Substitutions in a helical minibinder against ribosomal protein uL24

The target was uL24, a protein of the large ribosomal subunit, from Gammaproteobacteria. Its site combined strands carrying valine, threonine and basic side chains with largely polar loops. The binder had 88 residues and met this surface with two helices. All structures and binding effects described here were inferred by computation, not observed.

Target sequence: MNRIKKGDEVIIIAGKNKGNTGTVESVKDDRVVITGQNLVTKHIKGNPMTGETGGLIKKEAAIHTSNVMLVEDGKGVRVGFRDEAGKKVRFSKKSGATI

Starting binder: SLRRRIRRLERRLRRLEAEDYLAQEINERLSERAEAAEEEAARGGGGEEKERLERLYEQGDYYYDMSEYLFDMISDVRRRLRRARAAQ

In silico complex, binder last:
């Protein structure tokens, strides 16, 4: 069971984006992509055969999962896992609430 | 010793994270210059402006790629740190 999931509200806790919050767009292994956060620029080459113009695009770079925390009531919280009715669930270690 | 290994890994992690931060800052500055050069070229810039734009693209992509590489290195150091701390 994953600590951070797509759709979670998270806060970045280290690096140039520290203190920013956002909604998780994707998670793969240690890589967390947050909508609108940690933007970097990549040049996309045009394709004259299809008429694609190319150009500079801003793209959310991944943030290491260790540098994000789940947000509860505007604050970063640690998460735990427990069994509820035979199903493993994620919960806030601050409030005890299932997330 | 295990404590010295952990301290070495922590120093390496901080250095890699600083390098990644710098690489992303340089990419951002290069992208800003490239955007300005694209506008100049669109207003009828010549071959010199096209060559400058291509150099800016290449430089920006170098730092984009460097940041991706640094992410993988940082991930590896973090895995090694987790193992070393668990063995303590």
């Amino acid at each position: 069971m994953n600590r951070i999931k797509k759709g979670d509200e998270v806060i970045i806790i280290a690096g140039k984006n520290k203190g920013n919050t956002g909604t998780v767009e994707s998670v793969k292994d240690d890589r967390v992509v947050i909508t609108g956060q940690n933007l970097v620029t990549k040049h996309i080459k045009g394709n004259p055969m299809t008429g694609e113009t190319g150009g500079l695009i801003k793209k959310e770079a991944a943030i290491h999962t260790s540098n994000v925390m789940l947000v509860e009531d505007g604050k970063g919280v640690r998460v735990g896992f427990r069994d509820e009715a035979g199903k493993k669930v994620r919960f806030s270690k601050k409030s005890g609430a299932t997330i | 010793s295990l404590r010295r290994r952990i301290r070495r890994l922590e120093r390496r992690l901080r250095r890699l994270e600083a390098e990644d931060y710098l690489a992303q800052e340089i990419n951002e500055r290069l992208s800003e210059r490239a955007e300005a050069a694209e506008e100049e070229a669109a207003r009828g810039g010549g071959g010199e402006e096209k060559e400058r734009l291509e150099r800016l693209y290449e430089q920006g992509d170098y730092y984009y790629d460097m940041s991706e590489y640094l992410f993988d290195m940082i991930s590896d150091v973090r895995r090694r740190l987790r193992r070393a701390r668990a063995a303590q």

Each mutant was built on the running best, initially the starting binder, and compared with it.

The first mutant was Glu28Tyr+Ser75Thr. Glu28, on the first helix, had no stable target contact, while Ser75, on the second, grazed target Asp30 and His64. The predicted outcome was a large loss. Thr75 rested against Asp30 and Tyr28 found no partner, so the contacts did not explain the drop.

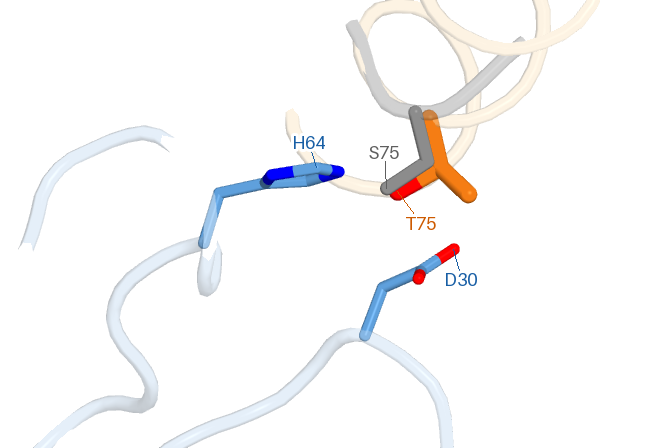
Ser75Thr, with the old side chain gray, the new one orange, and target Asp30 and His64 blue. In every panel, a dashed line is a polar contact in that particular model; the discussion ignores those that don't recur across predictions.

In Asp61Asn+Arg78Tyr, both on the second helix, Asp61 had hydrogen-bonded to the backbone of target His43, and Arg78 had lain against target His64 and Ser66 while bonding to Asn67. The predicted effect was stronger binding, and this became the running best. Both replacements kept those contacts, and Asn61 also packed against His43. Neutral groups may have suited these histidine-containing patches, though neither substitution was tested alone.

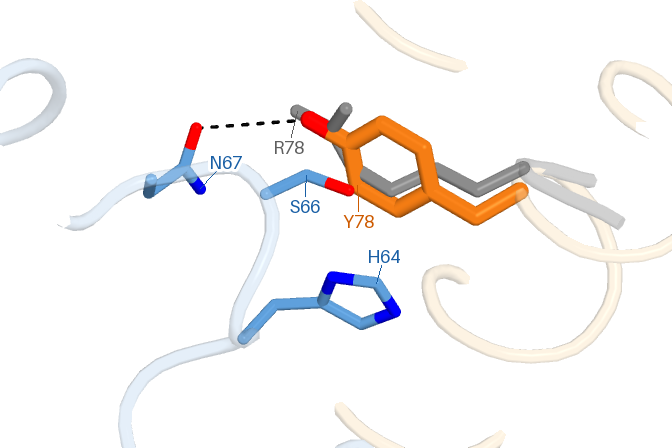
Arg78Tyr beside target His64, Ser66 and Asn67.

Gln24Met changed a first-helix residue touching target Lys16 and Val40. With it in place, predicted binding rose, and it was carried forward. Met24 kept both neighbors and reached target Asn38. Its flexible, nonpolar chain probably fitted the valine and the lysine's hydrocarbon stem better than an amide did.

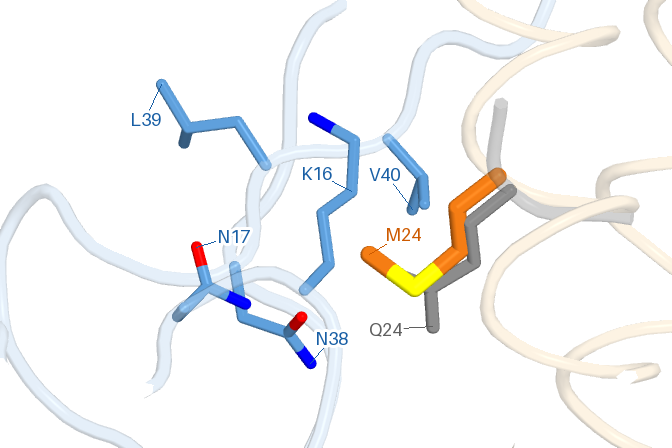
Gln24Met with target Lys16, Asn17, Asn38, Leu39 and Val40.

Next came Asn27Ala+Ser75His. Asn27, on the first helix, had hydrogen-bonded to the backbone of target Thr41, and Ser75 by now bonded to target Asp30. Binding dropped steeply, per the model, which could not place the binder reliably. Alanine could not supply the side-chain bond, and histidine may have been too bulky.

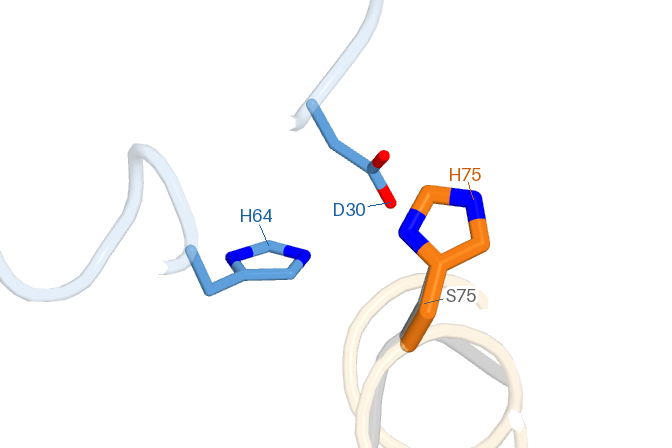
Ser75His, laid onto the earlier design's pose, with target Asp30 and His64.

Tyr64His+Tyr78Leu replaced two second-helix rings, one covering target Val40, Thr41 and Lys42, the other meeting target His64, Ser66 and Asn67. This pushed predicted binding far downward. No dependable binding arrangement emerged, perhaps because the smaller side chains covered too little surface.

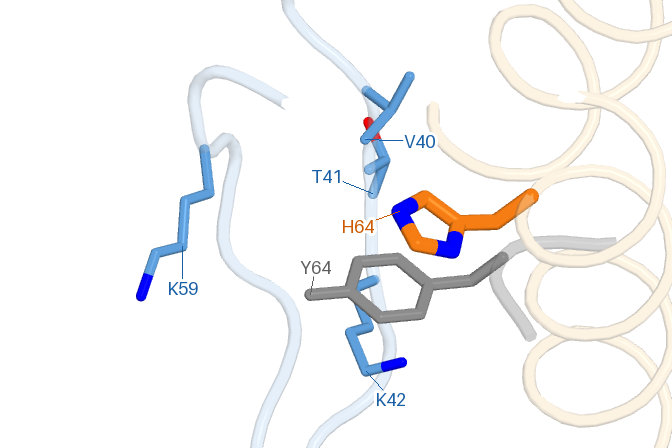
Tyr64His with target Val40, Thr41, Lys42 and Lys59.

Asn27Ile+Tyr78Asn altered the binder's hydrogen-bond partners for target Thr41 and Asn67. The computed result was a heavy loss, with the binder's placement uncertain. Isoleucine had no polar group for the backbone bond, and asparagine lacked tyrosine's broad face; either could have mattered.

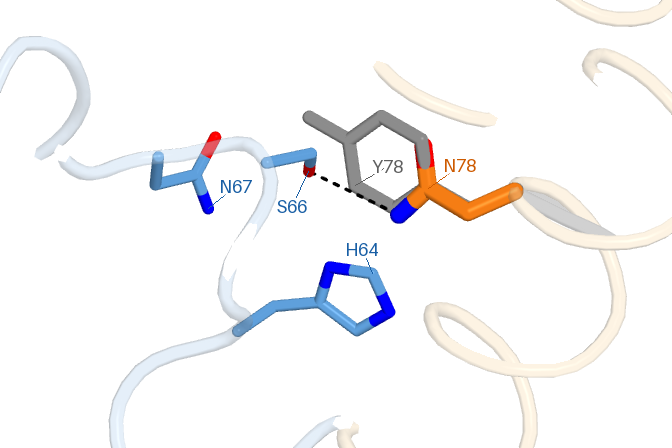
Tyr78Asn with target His64, Ser66 and Asn67.

In Asp65Asn+Phe71Met, on the second helix, Asp65 had formed a salt bridge with target Lys42, and Phe71 had sat among target Asp30, Arg31, Ala62, Ile63 and His64. Binding was expected to become much weaker. Asn65 lost its partner and Met71 retained only Arg31, suggesting a need for the charge, the ring or both.

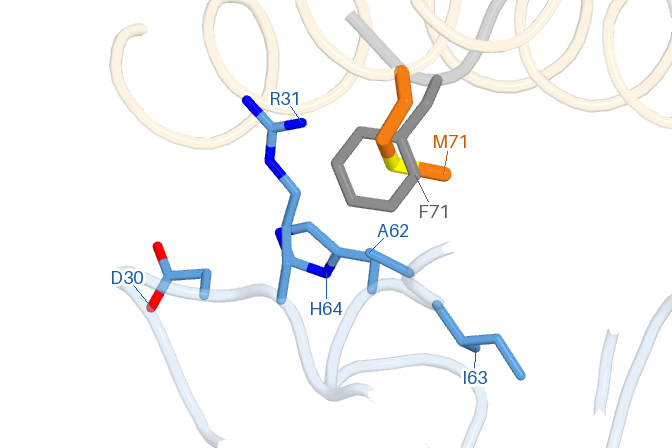
Phe71Met with target Asp30, Arg31, Ala62, Ile63 and His64.

Glu28Tyr+Tyr78Asn involved a glutamate that now paired with target Lys16 and the ring beside target His64, Ser66 and Asn67. With both substitutions in place, modelled binding fell sharply. Tyr28 made no lasting contact, while Asn78 hydrogen-bonded to His64 but gave up its other neighbors. That bond apparently could not offset the losses.

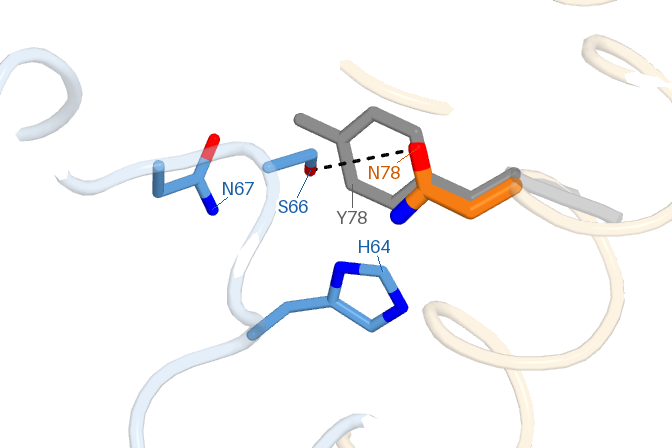
Tyr78Asn near target His64, Ser66 and Asn67.

The next mutant, Tyr64Ser+Phe71Tyr, changed the rings over target Val40 to Lys42 and between target Arg31 and His64. Binding dropped greatly in the prediction, and no trustworthy complex was found. Serine probably left the strand uncovered, and the added hydroxyl on Tyr71 may have crowded its surroundings.

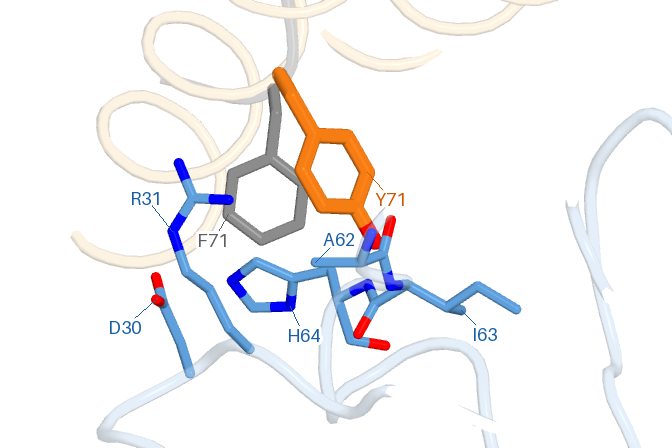
Phe71Tyr, laid onto the earlier design's pose, with target Asp30, Arg31, Ala62, Ile63 and His64.

Tyr21Arg+Asn27Glu replaced first-helix residues touching target Gly15 and Lys16, and the Thr41 backbone, respectively. The pair drove computed binding far down and left the binder's position unresolved. Arginine may have been repelled by Lys16, while glutamate, unlike asparagine, would ordinarily be unable to donate a side-chain hydrogen bond.

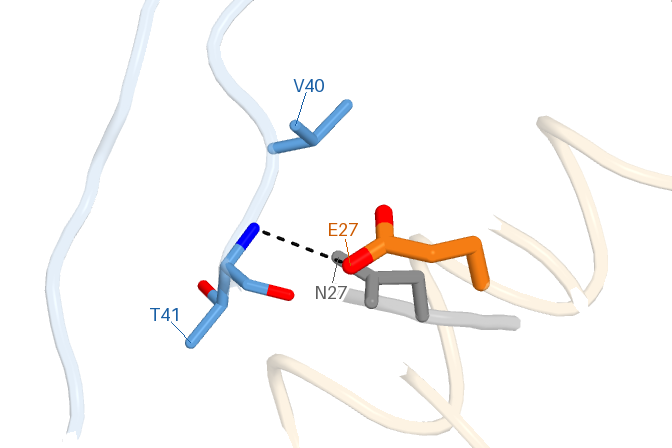
Asn27Glu with target Val40 and Thr41.

In Glu28Asp+Tyr64Glu, the old residues had paired with target Lys16 and covered target Val40 to Lys42. The predicted outcome was a large loss. Asp28 kept its salt bridge, and Glu64 made one with target Lys59, but it left Thr41 and Lys42. A charge pair seemed a poor exchange for aromatic packing.

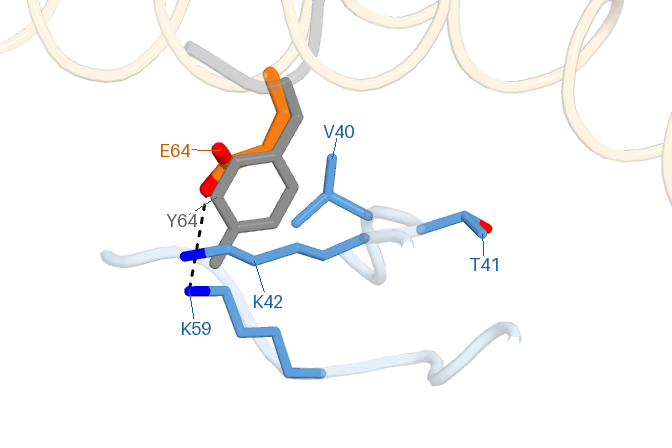
Tyr64Glu with target Val40, Thr41, Lys42 and Lys59.

Glu17Val changed a first-helix residue hydrogen-bonded to target Asn67. The modelled effect was far weaker binding. Val17 only brushed Asn67, and binder Tyr21, Met24 and Glu25 all lost packing against target Lys16. The polar bond may have held this stretch of helix in position.

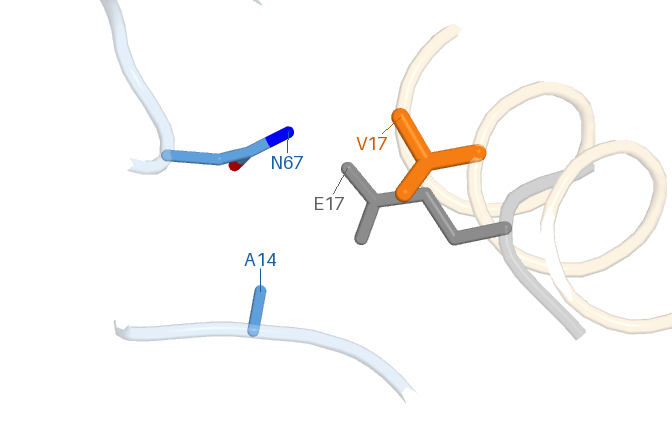
Glu17Val with target Ala14 and Asn67.

Asp65Glu lengthened the acid paired with target Lys42. With it in place, predicted binding fell. Glu65 scarcely reached the lysine despite having the same charge, so the salt bridge probably depended on aspartate's shorter geometry.

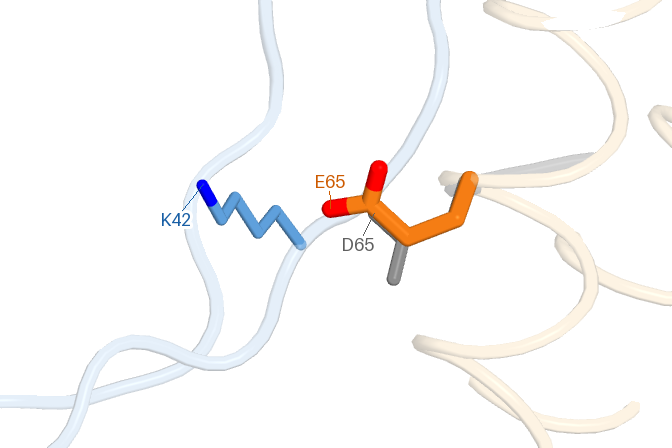
Asp65Glu with target Lys42.

Ser31His+Ala34Tyr enlarged first-helix residues that had touched target Thr41 and skimmed target Leu56, respectively. Binding dropped markedly, according to the model. Both new rings contacted Leu56, and Tyr34 hydrogen-bonded to target His43, but binder Tyr57 lost Leu56. The added bulk may have displaced packing that already worked.

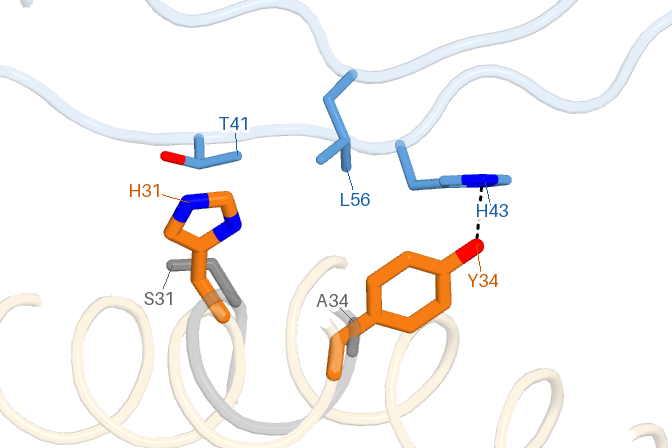
Ser31His+Ala34Tyr with target Thr41, His43 and Leu56.

In Glu35Ala+Asn61Thr, first-helix Glu35 had been at the fringe of target Leu56, and Asn61 had bonded to the backbone of target His43. The pair pushed expected binding steeply downward. Ala35 remained marginal, while Thr61 lost the bond, probably lacking the reach of aspartate or asparagine.

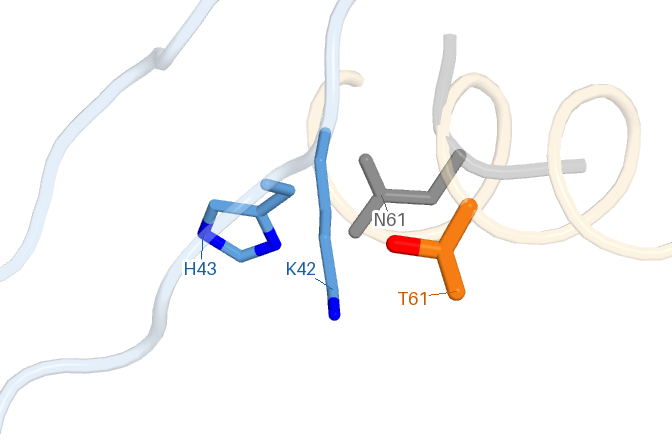
Asn61Thr with target Lys42 and His43.

Ala41Leu+Ser75Ala changed a first-helix residue with no stable target contact and the serine bonded to target Asp30. The predicted outcome was about a wash, and the running best was retained. Leu41 stayed clear of the target and Ala75 just grazed target His64, suggesting that the serine's bond was dispensable.

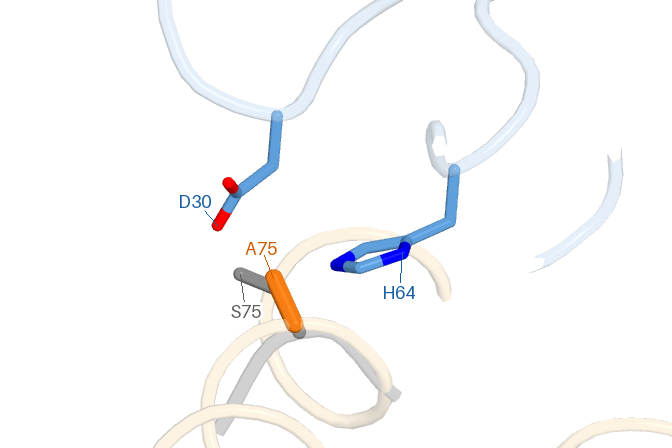
Ser75Ala with target Asp30 and His64.

Tyr21Val+Ser75Val replaced the ring against target Gly15 and Lys16 and the same serine by Asp30. Binding was predicted to strengthen, and this became the running best. Val21 still touched Lys16, Val75 nestled against target Arg31 and His64, and binder Arg82 paired with Asp30, although binder Glu25 lost its Lys16 salt bridge. Compact nonpolar packing may have helped, but neither valine was tested alone.

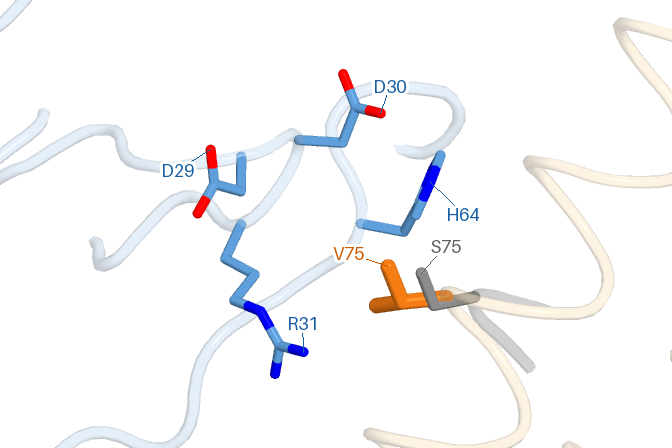
Ser75Val with target Asp29, Asp30, Arg31 and His64.

The best design overall carried Tyr21Val+Gln24Met+Asp61Asn+Ser75Val+Arg78Tyr. It was predicted to bind far better than the starting binder, with a confidently modelled interface.

Final binder: SLRRRIRRLERRLRRLEAEDVLAMEINERLSERAEAAEEEAARGGGGEEKERLERLYEQGNYYYDMSEYLFDMIVDVYRRLRRARAAQ

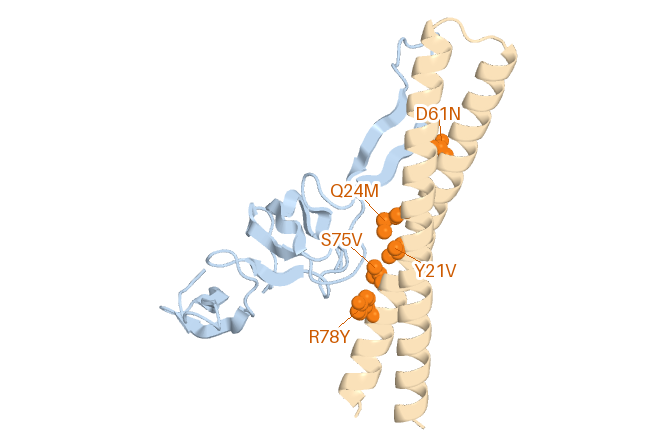
The final complex, with the target pale blue, the binder pale orange, and side chains differing from the start as orange spheres.

For this target, the predictions favored aromatic packing along the second helix: Tyr57 against target His43 and Leu56, Tyr64 over target Val40 to Lys42, Phe71 between target Arg31 and His64, and Tyr78 against target His64 and Ser66. They also favored nonpolar Met24 by target Val40, and the combination of Val21 by target Lys16 with Val75 by target Arg31 and His64.

The preferred polar contacts were Asn27 and Asn61 bonding to the target backbone at Thr41 and His43, and a short acid, Asp65, facing target Lys42. Glu17 appeared worth keeping, though it made no steady contact in the final model. Binder Glu28, Asp72 and Arg82 completed the interface with salt bridges to target Lys16, Arg31 and Asp30, respectively.

The predictions argued against shrinking the rings at binder positions 64, 71 and 78, removing the backbone hydrogen bonds, lengthening Asp65, or adding bulk at binder positions 31 and 34 together. Most of these cautions came from paired substitutions, so they were less certain for any single residue.